# Minibinder design against Hanseniaspora LAMTOR5

The target is late endosomal/lysosomal adaptor and MAPK and MTOR activator 5 (LAMTOR5) from Hanseniaspora, possibly a single domain of it.

Target sequence: MSVDLQQIDLTKLIPHAIGHIAFDENKKIVNCSGIGIERSKNLEEIDQLNDIEVEDNFALIEQGPVKIYIYRNEGQTVAVYSYTGN

Starting minibinder, 78 residues: NPPIEIELNENPEQVVRLFAFVSRNSRVRLLGPIEYDFREDVWSLRFLVDGVEYRFFARDEEGRRLIEELYAVARELQ

The site spans target residues L10 to H16, part of a helix and the following loop, and a neighbouring sheet surface carrying F58, L60 and Y69. All structures are predicted, and binding outcomes are computed from them rather than measured. Each trial modifies the current lead, initially the starting design, and is compared with it.

## 1. E13G and F19M

Introduced into the binder's first helix, E13G and F19M improve predicted affinity. Position 13 has no steady target contact either way, and M19 packs on target L13 as phenylalanine did. Binder Q14 shifts from target Y71 to L5, and binder L18 loses target L10. Flexible methionine may let the helix settle differently, but neither mutation is isolated. Both carry forward.

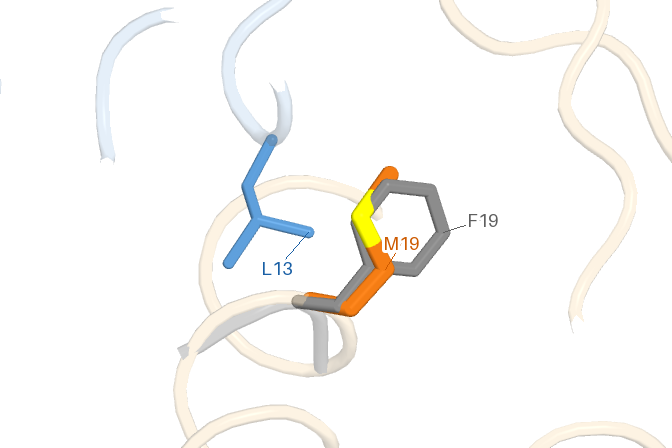
F19M beside target L13, with the old side chain gray, the new one orange and target residues blue. Only one of the repeated predictions is pictured each time, with dashes for its possible hydrogen bonds; the description keeps to bonds found in a majority of the models.

## 2. M19R and F21V

The predicted binding change for M19R with F21V is a large decrease. No reliable pose emerges. In the current lead, binder M19 touches target L13, while binder F21 covers target F58, A59, L60 and Y69. Valine probably cannot span that patch, and arginine brings charge to a nonpolar contact.

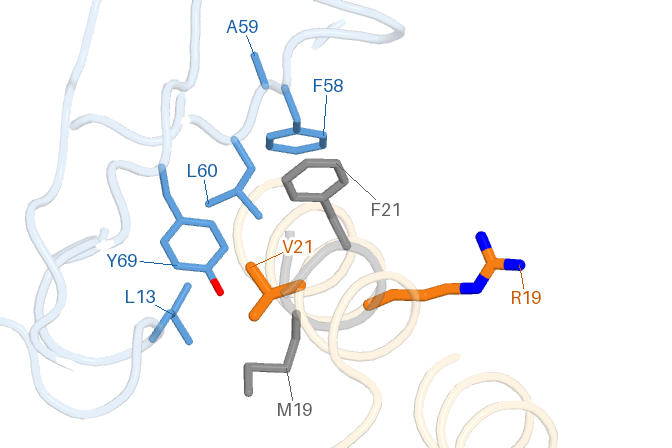
F21V and M19R laid onto the earlier pose, with target L13, F58, A59, L60 and Y69.

## 3. N11V and L18R

Applied to this binder, N11V and L18R are predicted to be highly detrimental. The placement becomes uncertain. Valine lacks the amide of binder loop residue N11, which hydrogen-bonds to target Q7. Arginine replaces a leucine packed against target L13 and F58, where burying charge is probably costly.

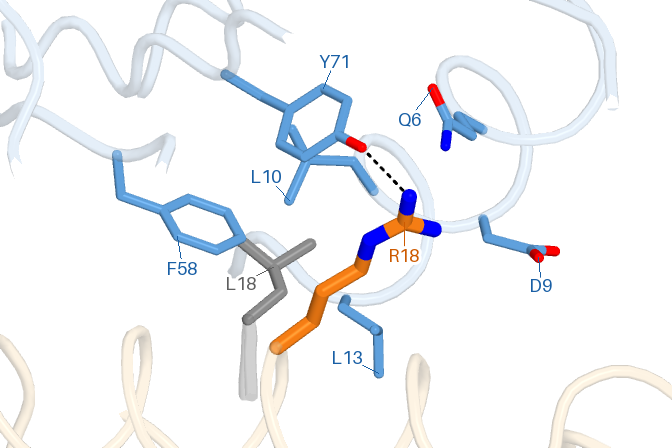
L18R with target Q6, D9, L10, L13, F58 and Y71.

## 4. N25E and V52M

Together, N25E and V52M sharply weaken predicted affinity. Binder N25, on the first helix, packs on target L60 and makes a backbone hydrogen bond with K67. Binder V52, on a strand, rests against target P15 and H16. Without a dependable pose, neither the added charge nor the longer methionine can be singled out.

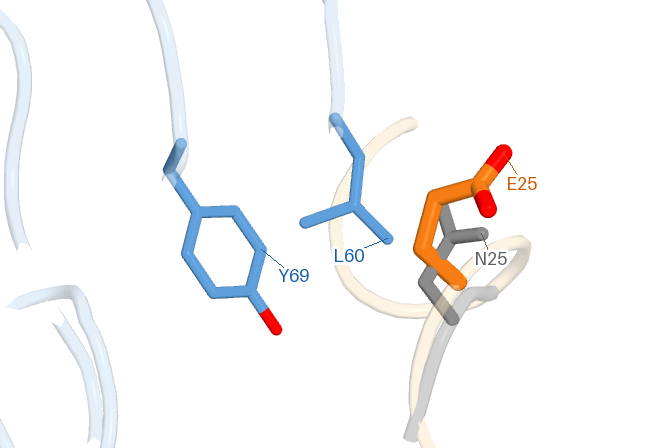
N25E with target L60 and Y69.

## 5. N11S and R17E

Computed against the current lead, N11S with R17E is strongly negative for binding. The model cannot place it confidently. Binder R17 hydrogen-bonds to target N57 and the D56 backbone, and packs on F58. Glutamate cannot donate those bonds and may repel target D56, while serine at binder position 11 may fall short of target Q7.

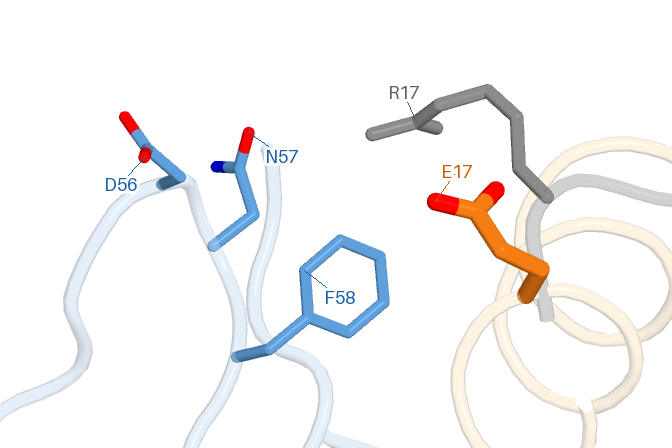
R17E with target D56, N57 and F58.

## 6. L18F and F21E

The L18F/F21E variant is expected to bind far less strongly. It adopts a different pose. Binder position 18 trades target L13 and F58 for L5 and L10, while E21 leaves the hydrophobic sheet patch and hydrogen-bonds to target Y71 and N73. These polar contacts apparently cannot replace the original packing.

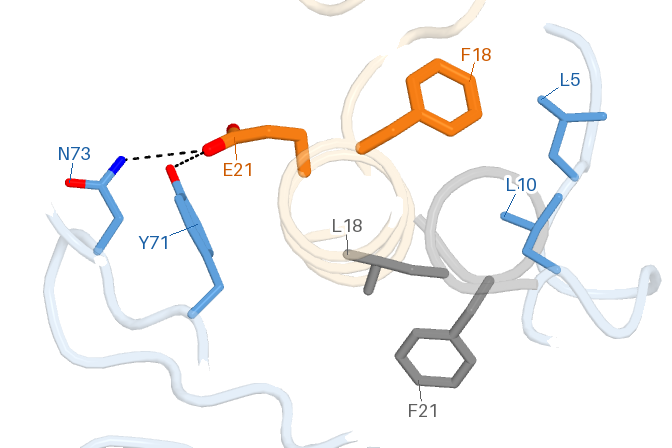
F21E and L18F with target L5, L10, Y71 and N73, the old binder laid onto the new pose.

## 7. I4R and F38E

Introducing I4R and F38E improves predicted affinity. On the binder's first strand, I4 packs on target K12, whereas R4 hydrogen-bonds to the backbone of target K12 and I14. Binder loop position 38 stays off the interface. Binder N11 gains target I8, while binder V49 and F56 lose target P15 and L13, respectively. Arginine's hydrogen bonds plausibly help, though E38 may contribute indirectly. Both mutations join the current lead.

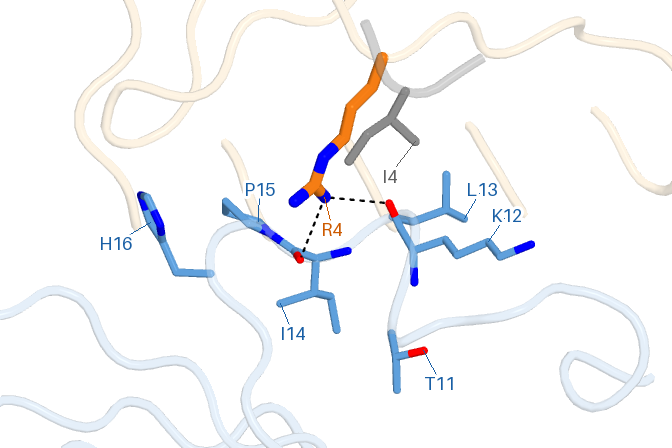
I4R with target residues T11 through H16.

## 8. R4Y and L18N

Predicted binding drops steeply with R4Y and L18N. No convincing pose remains. Tyrosine is unlikely to reproduce binder R4's bonds to the target backbone, and asparagine puts a polar amide where leucine packs on target L10, L13 and F58.

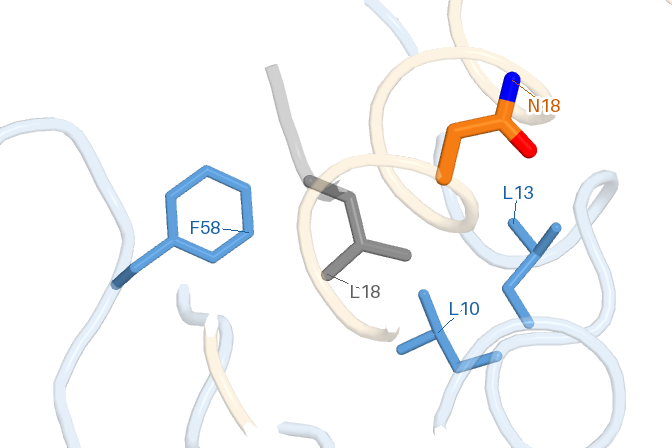
L18N laid onto the earlier pose, with target L10, L13 and F58.

## 9. L18F and M19F

L18F and M19F are predicted to be very detrimental to binding. Binder F18 retains target L10, L13 and F58 and adds I14, F19 still meets target L13, and binder N11 loses target I8. The contacts hardly explain so large a loss, although two adjacent rigid rings may fit poorly.

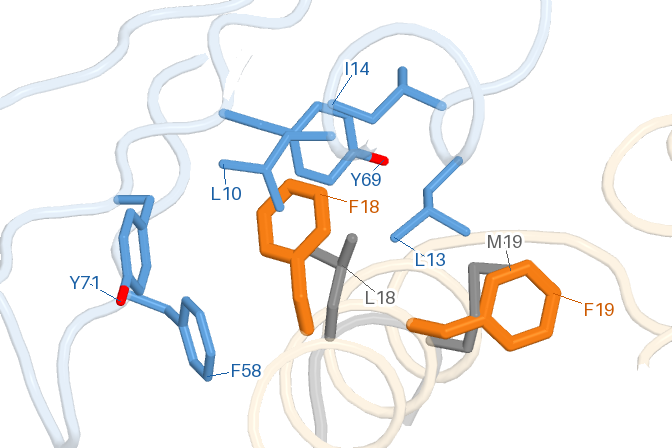
L18F and M19F with target L10, L13, I14, F58, Y69 and Y71.

## 10. R4G and L18I

R4G with L18I greatly weakens modelled affinity. Glycine gives up binder R4's hydrogen bonds, while I18 keeps leucine's target partners. Binder V49 regains target P15, but binder R17 loses target F58, and the salt bridge from binder D50 to target K67 disappears. Either the missing arginine or isoleucine's different branching could be responsible.

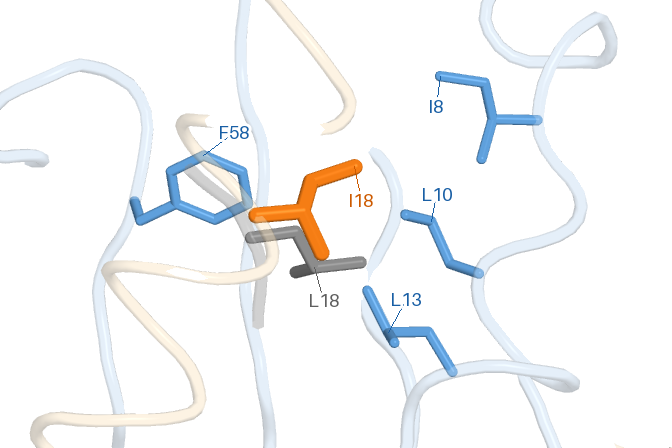
L18I with target I8, L10, L13 and F58.

## 11. V15Y and Y54W

Against the current lead, the computed outcome for V15Y with Y54W is strongly negative. The pose is unresolved. Binder V15, on the helix, packs on target I8 and L13. Binder Y54, on a strand, packs on target L13 and hydrogen-bonds to its backbone. Both replacements may crowd that leucine, and tryptophan lacks tyrosine's hydroxyl.

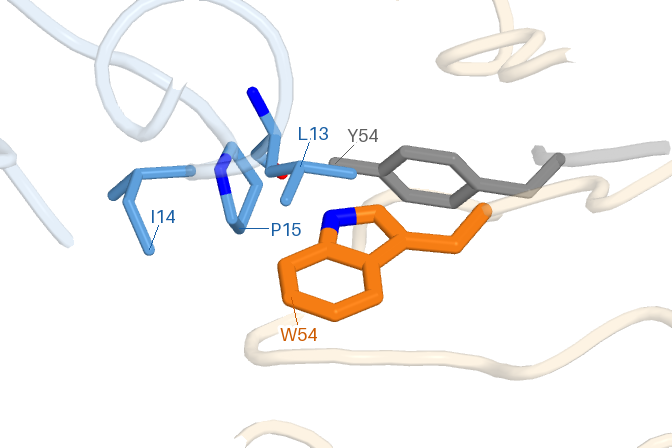
Y54W with target L13, I14 and P15.

## 12. P12S

The P12S variant is predicted to bind more strongly. Proline in this binder loop has no steady contact, and serine only grazes target S2. Nearby, binder N11 gains a backbone-to-backbone hydrogen bond with target V3, Q14 a backbone bond with target S2, and L18 packing on target L5. Binder N11 and V15 release target I8. Removing proline's constraint may let the loop meet the target's N-terminus. This becomes the current lead.

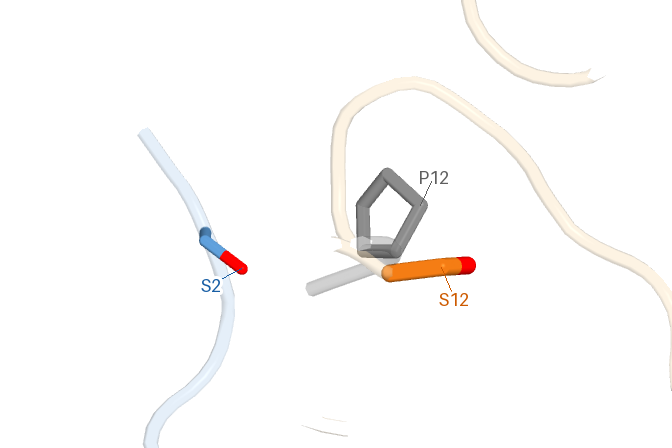
P12S with target S2.

## 13. I6V and R17I

Introduced together, I6V and R17I compromise predicted affinity. Binder strand position 6 still packs on target L13. I17 keeps target F58 but loses arginine's hydrogen bonds to D56 and N57, and binder Q14 loses its bond with target S2. Packing alone seems insufficient at position 17, though V6 may share the cost.

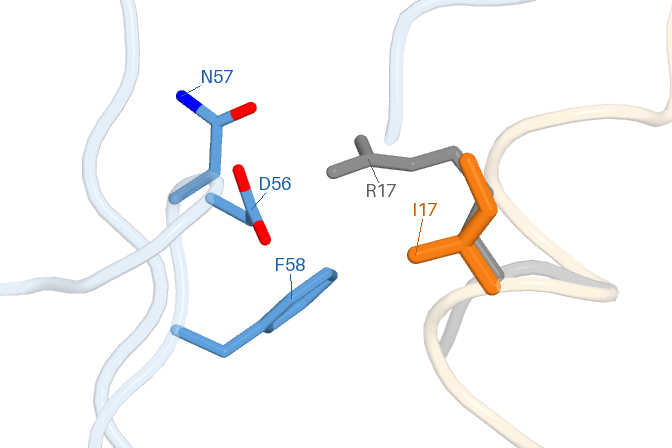
R17I with target D56, N57 and F58.

## 14. L18R and V22L

The predicted change for L18R with V22L is a large fall in binding. Binder R18 keeps target L13 and F58 but exchanges L5 and I14 for L10. Binder L22 adds target I14 to valine's partners, P15 and Y69. Binder N11 loses target V3, and binder I6 loses target L13. Charge in the hydrophobic centre is again a likely liability.

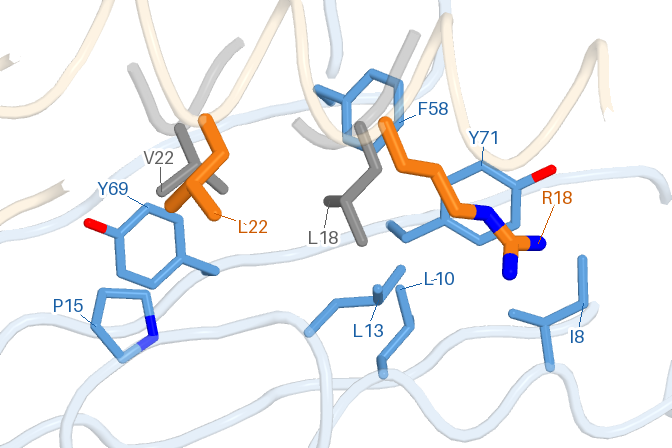
L18R and V22L with target I8, L10, L13, P15, F58, Y69 and Y71.

## 15. S12D and V15D

Applied to the current lead, S12D and V15D are predicted to be detrimental. Binder position 12 loses its light contact with target S2, and D15 puts a carboxylate against target L13. The bonds from binder N11 and Q14 to the target's N-terminus vanish, suggesting that one or both aspartates unsettle this end.

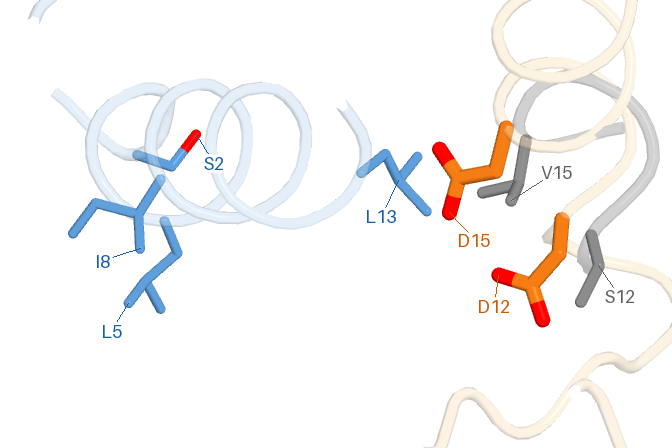
V15D and S12D with target S2, L5, I8 and L13.

## 16. V15A

V15A alone weakens predicted affinity. Alanine scarcely reaches target L13, which valine packs against, and binder N11 and Q14 again release target V3 and S2. Valine's nonpolar bulk seems to steady the start of the binder's helix.

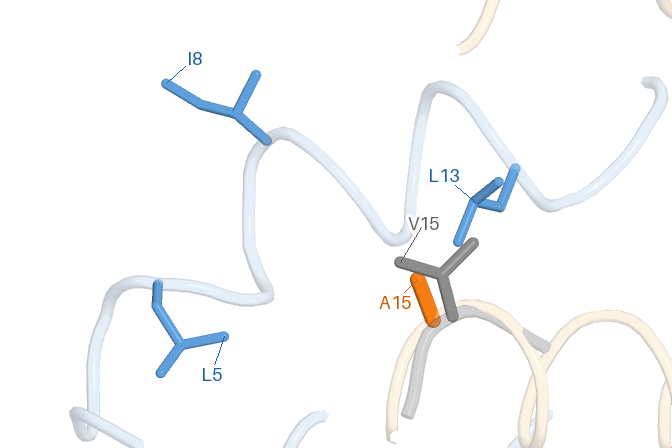
V15A with target L5, I8 and L13.

## 17. I6M and N25E

Compared with the current lead, I6M with N25E is computed to be about flat for binding. Binder M6 still packs on target L13, and E25 preserves the contacts with target L60 and K67. This tolerance points toward V52M as the problem in trial 4, although the background differs. Neither mutation is kept.

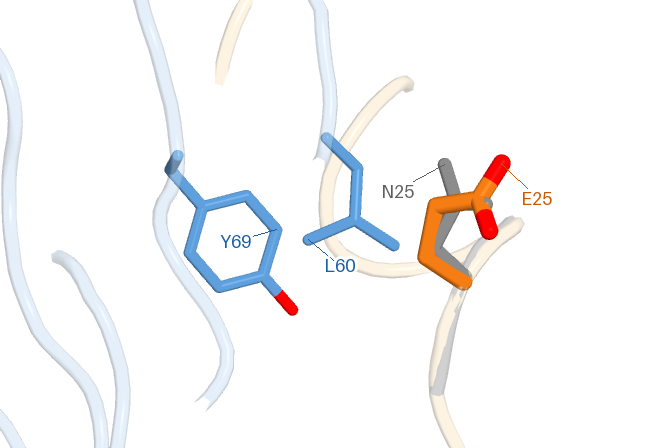
N25E with target L60 and Y69.

## 18. L18R and M19F

The L18R/M19F variant is expected to bind much less strongly. Binder R18 keeps target F58 but swaps L5, L13 and I14 for Q6 and L10, while F19 stays on target L13. Binder E5 and I6 gain target K12, but I6 loses target L13 and binder N11 loses target V3. Arginine again appears to be a poor substitute for leucine, though it is never tested alone.

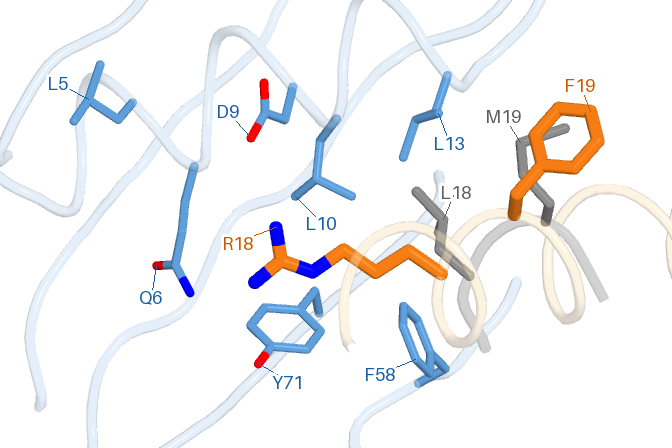
L18R and M19F with target L5, Q6, D9, L10, L13, F58 and Y71.

## The resulting design

The best design comes from trial 12 and carries I4R, P12S, E13G, F19M and F38E. Its modelled interface is confident, and its predicted binding is far better than the starting design's.

Final sequence: NPPREIELNENSGQVVRLMAFVSRNSRVRLLGPIEYDEREDVWSLRFLVDGVEYRFFARDEEGRRLIEELYAVARELQ

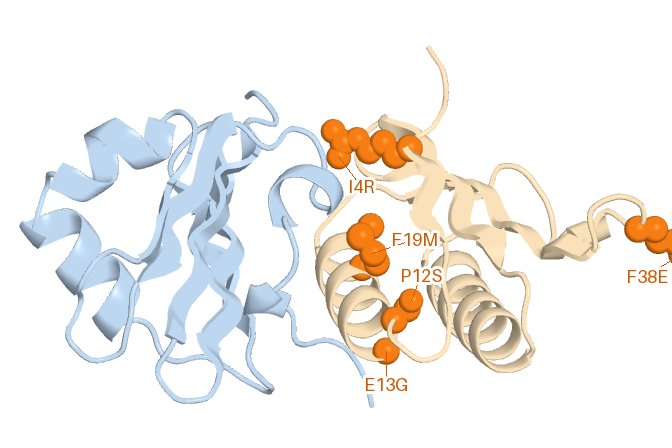
The final complex, with the target pale blue, the binder pale orange and side chains that differ from the start as orange spheres.

## What this target wants

The predictions favor a nonpolar helix face against target L13, P15, F58 and Y69, built from binder V15, L18, M19, F21 and V22. Leucine at 18 has the most support: every variant replacing it fares far worse, though each includes a second mutation. Position 21 appears to need a broad hydrophobic ring, and position 15 prefers valine to alanine.

Around this core, the predictions favor binder arginines at 4 and 17 to donate hydrogen bonds to the target backbone, and serine over proline at 12, which brings binder N11 and Q14 onto the target's N-terminus. Binder D50 pairs with target K67, while binder V52 and Y54 cover target P15, and positions 6 and 25 allow some variation. They disfavor charged or polar groups on the nonpolar face, loss of either arginine, and added bulk around target L13, even when that bulk makes extra contacts.